Target, a PRC-barrel domain-containing protein from unclassified Candidatus Bathyarchaeota: MKSKEFMDKDVYVEDEKIGKIKEIGIDPGDWKVTHLEVELTKDIAGSVLGARKGGVRNMLDTSALESGVARWTDRGLNIRVPKAELHAYLKPVVET

Starting design, a 92-residue minibinder: GRVIELDVSSDELDPVEEELVRRVRELLRNEGKSLSVTEIVERLQKIQREILDKNPDYDEYDIFQIWSEVKGGITYIYLRLGKVEIRITIRQ

Predicted starting complex, target first:
């Protein structure tokens, strides 16, 4: 899969766009992709996460893709859980 | 039975942060053992929204976020308000 096939692609839950893929994380030790960084829509950031600002980035661990919870579609990446369960799959970007 | 622990990242809290911690403690004490993890998160989201609605000028944070994870069979729920982080630990 080439980077242009997923970079800037939309992310969906229950047919609702929740954000866009803006970055990937790669482990420099083994060159494996570890996560996708998703820039959330203002509505999702506010309604699910409580943030007052748009542009909030969260990490989606590649384990979600490996398990089949997240799947590619013609519209982008679909996370196959109810919106109320996103807290288990989307985590803030850690600044350390 | 289920054991629920609450950890707060700071002991110096402003009034908004104090209200958040107080309401989280009340939720866990009153209903923590009867609610699923998803239900606890939904209640935390409600608390979060109510606090933000009461404090429209509170500008001390970039993110007020709730997330969870399971490590070694133990469930952790995190709630961050700016610089303060609350961790809820749920053991069976």
């Amino acid at each position: 899969m080439k980077s242009k096939e997923f970079m800037d692609k939309d992310v969906y839950v229950e047919d609702e766009k929740i954000g866009k893929i803006k970055e990937i994380g790669i482990d420099p030790g083994d060159w494996k992709v570890t996560h996708l960084e998703v820039e959330l829509t203002k509505d999702i950031a506010g309604s699910v996460l409580g943030a007052r600002k748009g542009g909030v980035r969260n990490m989606l661990d590649t384990s979600a893709l490996e398990s089949g919870v997240a799947r590619w579609t013609d519209r982008g990446l679909n996370i196959r859980v109810p919106k109320a369960e996103l807290h288990a799959y989307l985590k803030p970007v850690v600044e350390t | 039975g289920r054991v629920i622990e609450l950890d707060v990242s700071s002991d110096e809290l402003d009034p908004v942060e104090e209200e958040l911690v107080r309401r989280v403690r009340e939720l866990l004490r009153n209903e923590g053992k009867s609610l699923s993890v998803t239900e606890i998160v939904e209640r935390l989201q409600k608390i979060q929204r109510e606090i933000l609605d009461k404090n429209p000028d509170y500008d001390e944070y970039d993110i007020f976020q709730i997330w969870s994870e399971v490590k070694g069979g133990i469930t952790y729920i995190y709630l961050r308000l700016g610089k303060v982080e609350i961790r809820i630990t749920i053991r069976q």

The site spans the target's G46 to K53, V56 and N58, and much of A84 to P92. The binder meets it mainly with its second and third helices and second strand. Structures and changes in binding all come from computer prediction, with no laboratory measurement.

Each step makes replacements in the binder and is compared with the reference, the best design so far.

Is this binder improved by L6I+R29E? Neither L6, in the first strand, nor R29, in the first helix, steadily touches the target.

Prediction: It appears not; binding is about the same. The new side chains also miss the target, and the reference stays.

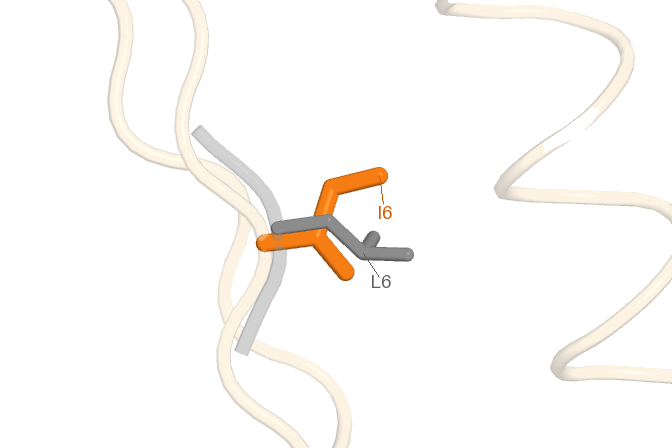
L6I, with no target residue near enough to draw; close-ups show old side chains in gray, new ones in orange and target residues in blue. Throughout, dashed lines are the polar contacts of just the one model drawn; the description keeps to bonds found in a majority of the models.

If the V41Y+E42F variant were made, would it lose grip on the target? In the second helix, V41 rests against target H87 and E42 grazes target A84.

Prediction: Yes, its grip would loosen. Y41 keeps H87 and hydrogen-bonds to the target's V48 backbone, while F42 covers A84. But the binder shifts, and the backbone of its N55, P56 and Y58 lets go of target R52. The added bulk may be responsible.

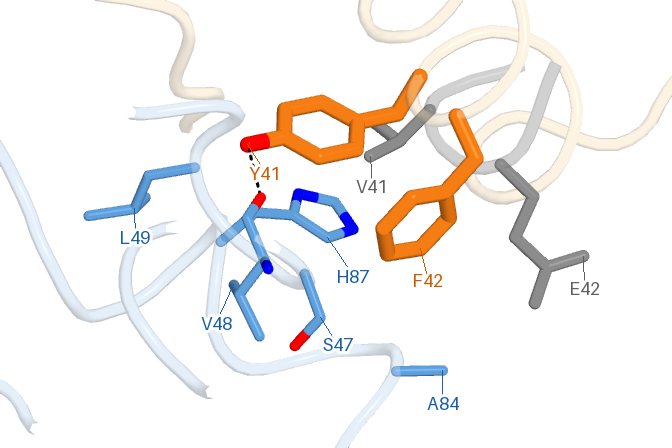
V41Y+E42F near target V48, A84 and H87.

Suppose S68V+E69F were introduced. What would happen to binding? In the second strand, S68 hydrogen-bonds to target H87, including backbone to backbone, and E69 forms a salt bridge with target K91.

Prediction: It would probably weaken sharply, with no dependable bound arrangement emerging. Losing a hydroxyl and a negative charge plausibly leaves those polar partners unsatisfied.

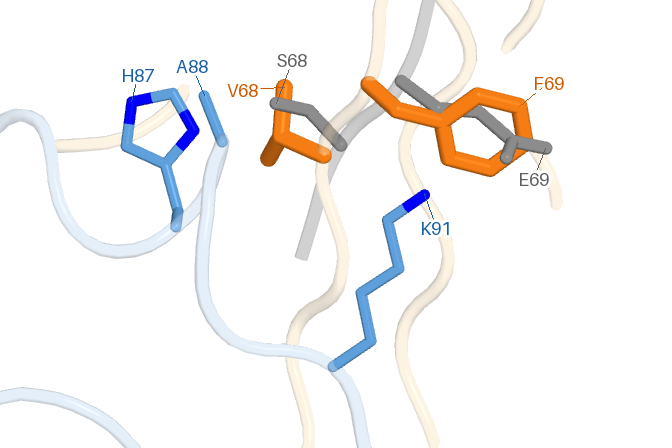
S68V+E69F laid onto the reference pose, beside target H87, A88 and K91.

Does V37P+V41T raise, lower or preserve binding? Both valines lie in the second helix, V37 brushing target H87 and V41 leaning on it.

Prediction: It lowers binding. T41 still meets H87, but P37 has no lasting contact. Threonine is less hydrophobic than valine and proline constrains the backbone, so either could contribute.

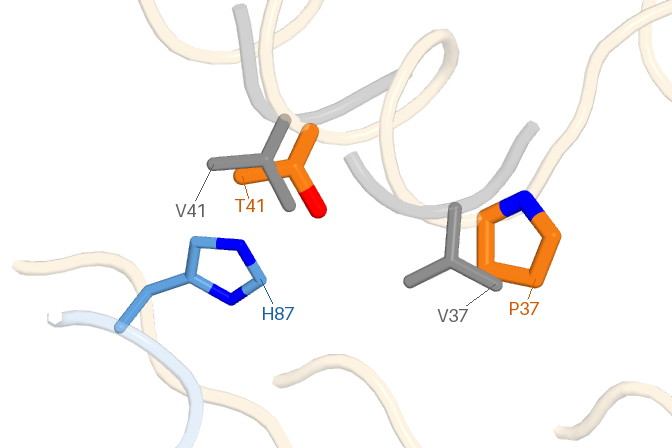
V37P+V41T beside target H87.

Is the binder improved by S68E+E69Q? Again, these are the partners of target H87 and K91.

Prediction: It appears not; binding worsens greatly, and the binder cannot be placed reliably. Polarity alone seems insufficient: glutamate is much longer than serine, and neutral glutamine cannot form a salt bridge.

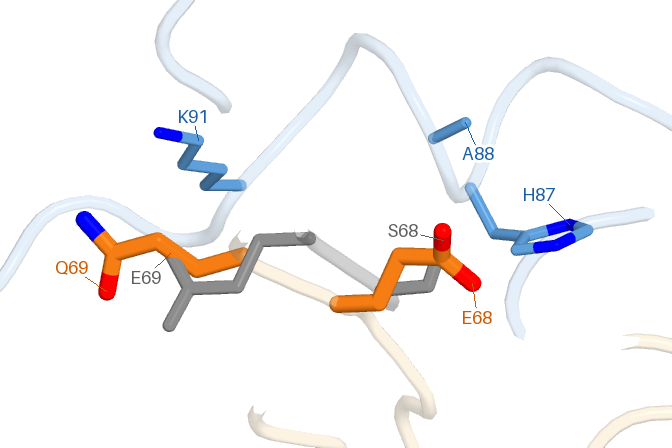
S68E+E69Q near target H87, A88 and K91.

Would V41N+Q65L loosen the binder's grip? V41 touches target H87, while Q65, in the second strand, nestles against target L49 and P92 and hydrogen-bonds to N58.

Prediction: Yes, severely, leaving no convincing complex. Leucine cannot supply glutamine's side-chain hydrogen bond, and asparagine makes a hydrophobic contact polar. Their effects cannot be separated.

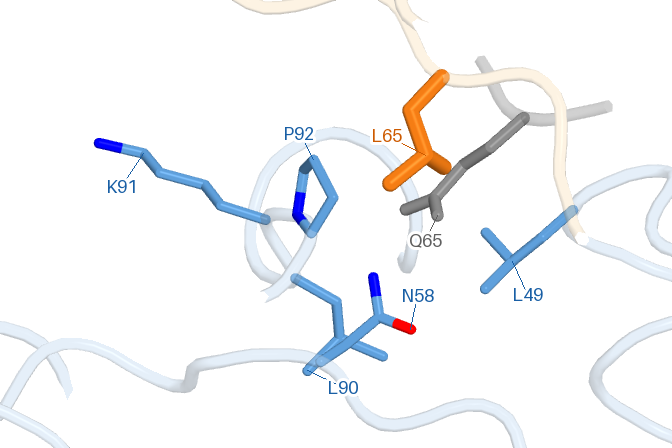
Q65L among target L49, N58 and P92.

Suppose Q45I+L52Y were introduced into the second helix. What would happen? Q45 hydrogen-bonds to the target's V48 backbone; L52 lies against target G50 and R52, with a backbone hydrogen bond to the latter.

Prediction: Binding would likely improve, making this the reference. I45 settles onto target V48 and G50, and Y52 lies along R52. Binder T38 gains a hydrogen bond to target H87, and binder I66 pairs backbones with target L49, though binder N55 releases R52. Hydrophobic packing may suit the V48 patch better than a polar side chain.

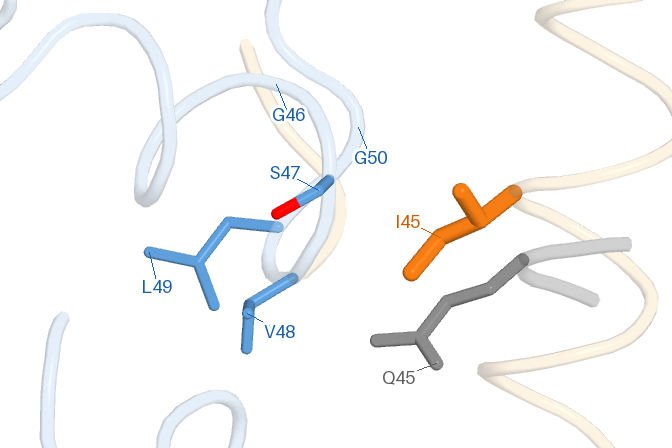
Q45I against target G46 through G50.

Does R49F+Y52M raise, lower or preserve binding? In the second helix, R49 skims target G46 and S47, and Y52 contacts target R52.

Prediction: It roughly preserves binding, so the reference stays. F49 covers target G46, G50 and R52, and M52 keeps R52, but binder P56 loses its backbone bond there. Gains and losses may cancel.

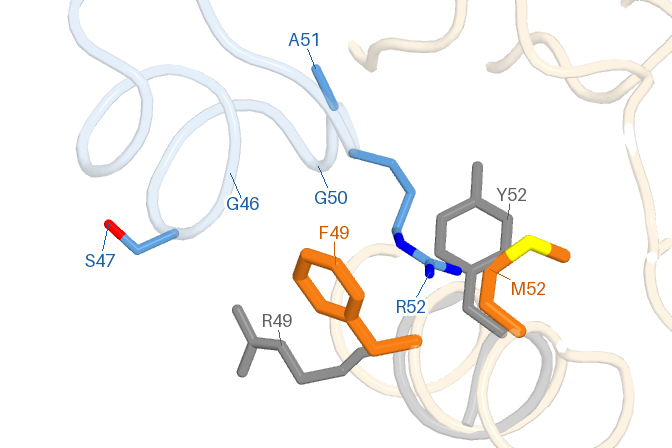
R49F+Y52M near target G46, G50 and R52.

Is the binder improved by V41E+E42K+E60D? V41 sits against target H87, E42 grazes target A84, and E60, in the third helix, has no stable contact.

Prediction: It appears not; binding is far worse, without a trustworthy docked structure. Burying a charge at position 41 is a plausible cause, though this step does not isolate it.

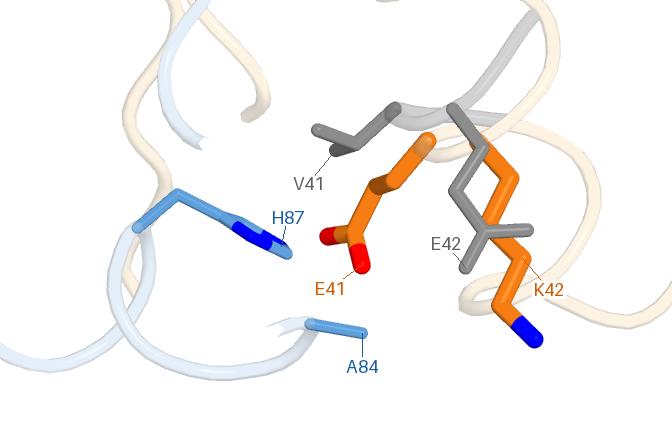
V41E+E42K beside target A84 and H87.

Would the E60V+F64W variant lose grip? E60 stands clear of the target, and F64, in a loop, just reaches target A51.

Prediction: No, its grip stays about the same, and the reference is kept. V60 brushes target R52 and K53, W64 brushes G50 to R52, and binder R49 hydrogen-bonds to the target's G46 backbone. These contacts seem too peripheral to matter much.

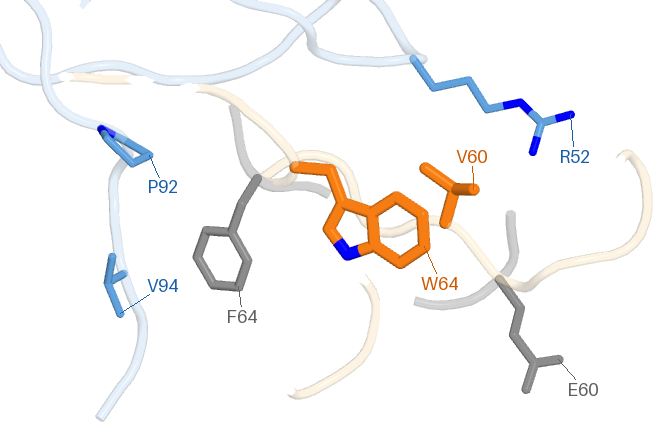
E60V+F64W with target R52, P92 and V94.

Suppose E42D+Y52I were introduced. How would binding respond? E42 lightly touches target A84, and Y52 rests on target R52.

Prediction: It would probably weaken. I52 keeps R52, while the shorter D42 falls away from A84. That small loss hardly explains the result, though both new residues generally suit helices less well than glutamate or leucine.

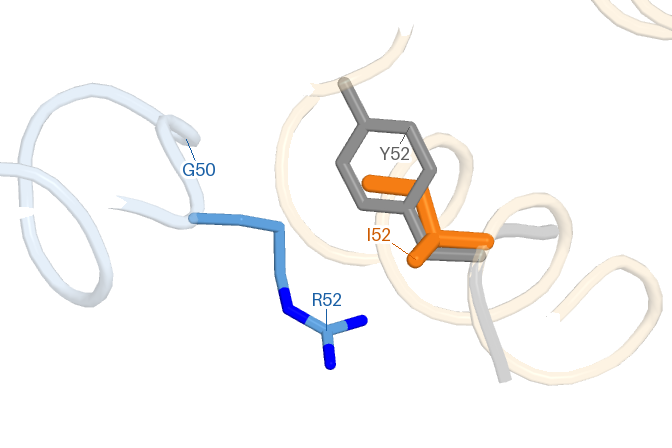
Y52I beside target G50 and R52.

Does Q48D+L79A raise, lower or preserve binding? Q48, in the second helix, now only skims target G50; L79, in the third strand, has no steady contact.

Prediction: It raises binding and becomes the reference. D48 forms a salt bridge and a backbone hydrogen bond with target R52. Binder R49 and F64 bond to the target backbone at G46 and A51, respectively, while binder P56 releases R52. Charge pairing is the likeliest explanation, but A79 could act indirectly.

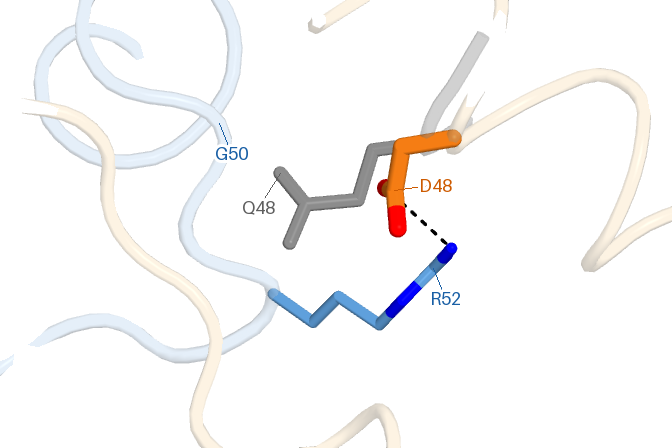
Q48D near target G50 and R52.

Is the binder improved by D14S+E42Q+I63E? E42 grazes target A84; neither D14, in a loop, nor I63, in the third helix, steadily touches the target in this reference.

Prediction: It appears so, and all three are carried forward. S14 makes no contact, Q42 still grazes A84, and E63 just reaches target K53. Charge attraction might help there, but the contacts offer no clear explanation.

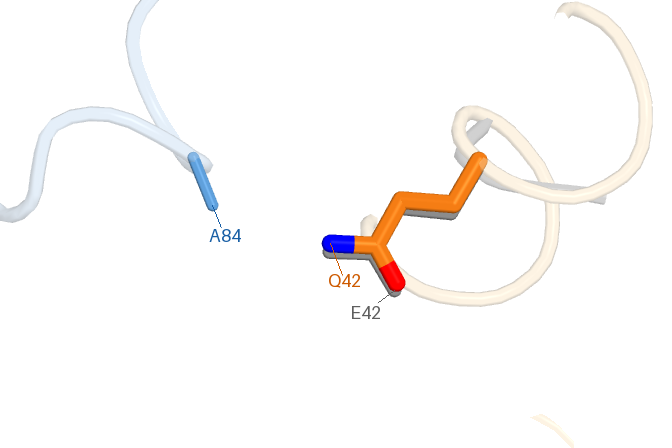
E42Q beside target A84.

Would I45A+D48E+Y61I loosen the grip? I45 covers target V48, L49 and G50, D48 pairs with target R52, and the backbone of Y61, in the third helix, hydrogen-bonds to that arginine.

Prediction: Yes, considerably. A45 only skims its patch, E48 loses the salt bridge, and I61 loses contact. Binder P56 and Y58 regain backbone bonds to R52, apparently without compensating. Lost packing and charge pairing probably both matter.

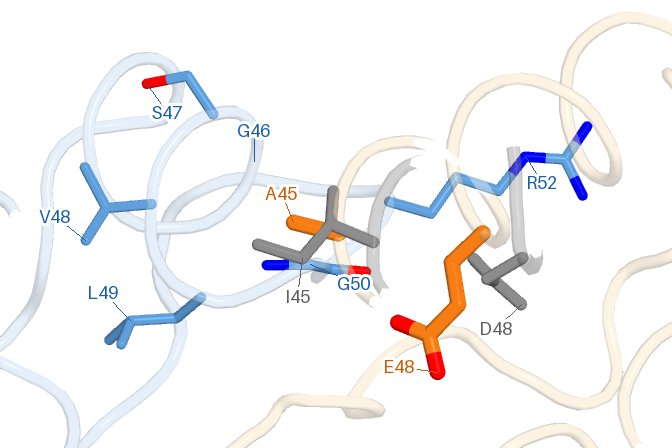
I45A+D48E facing target V48, L49, G50 and R52.

Suppose D62E+S68H were introduced. What would happen? D62, in the third helix, forms a salt bridge with target K53, and S68 is hydrogen-bonded to target H87.

Prediction: Binding would probably weaken greatly. H68 keeps hydrogen bonds to H87 and also touches A88, but E62 merely brushes target R52 and K53. The lost salt bridge is a likely cause, although histidine's bulk may contribute.

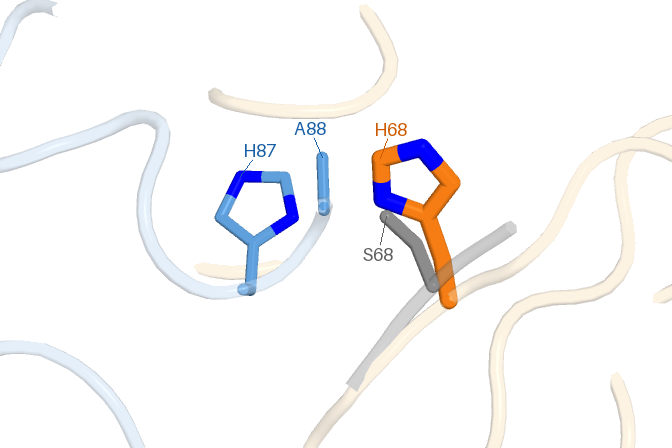
S68H beside target H87 and A88.

Does E17I+G72D raise, lower or preserve binding? E17, in the first helix, and G72, in a loop, have no lasting target contact.

Prediction: It preserves binding, more or less, and the reference stays. Neither new residue engages the target.

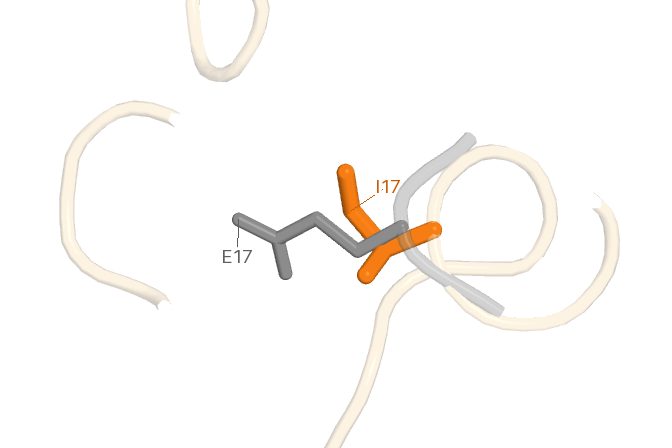
E17I, with no target residue near enough to draw.

Is the binder improved by Q42E+Y52L? Q42 grazes target A84, and Y52 lies along target R52.

Prediction: It appears not; little changes, and the reference stands. Both restored residues keep those contacts, although binder E69 loses its salt bridge to target K91. This suggests Q45I mattered more than L52Y in their shared gain.

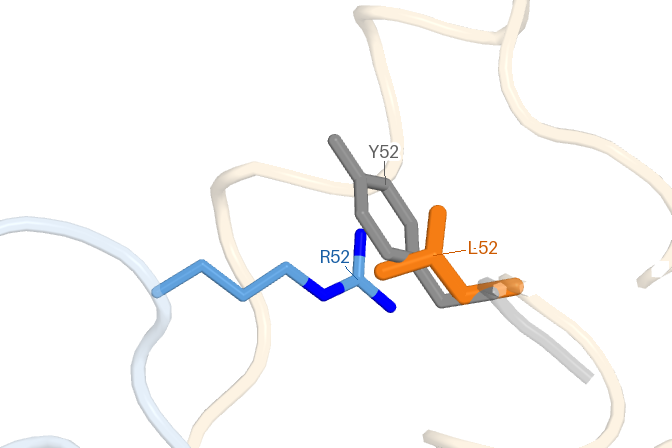
Y52L beside target R52.

The best design carries D14S+E42Q+Q45I+Q48D+L52Y+I63E+L79A. It is predicted to bind far better than the start, with a confidently modelled interface: GRVIELDVSSDELSPVEEELVRRVRELLRNEGKSLSVTEIVQRLIKIDREIYDKNPDYDEYDEFQIWSEVKGGITYIYARLGKVEIRITIRQ

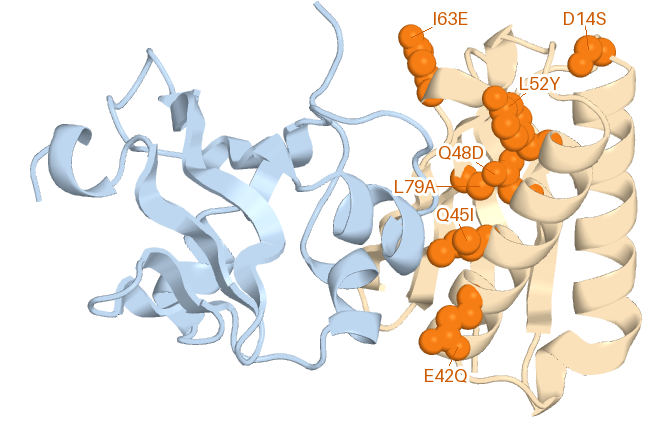
The final complex, with the target pale blue, the binder pale orange and side chains changed from the start as orange spheres.

What does this target want? Since replacements came in groups, individual roles remain inferences. The predictions favor hydrophobic packing from binder I45 onto target V48 to G50, and compact V41 against target H87, with T38 hydrogen-bonding alongside. They favor short acidic side chains, D48 and D62, facing target R52 and K53. Binder position 52 accepts tyrosine, leucine or methionine against that arginine.

Along the binder's second strand, the models favor keeping Q65 for target N58, I66's backbone pairing with target L49, W67 against target K91 and P92, and small, polar S68 at target H87. E69 complements target K91, though that bridge appears dispensable.

The predictions argue against bulky or polar residues at binder position 41, shrinking I45, lengthening either aspartate and enlarging S68. Extra contacts alone do not reliably improve predicted binding.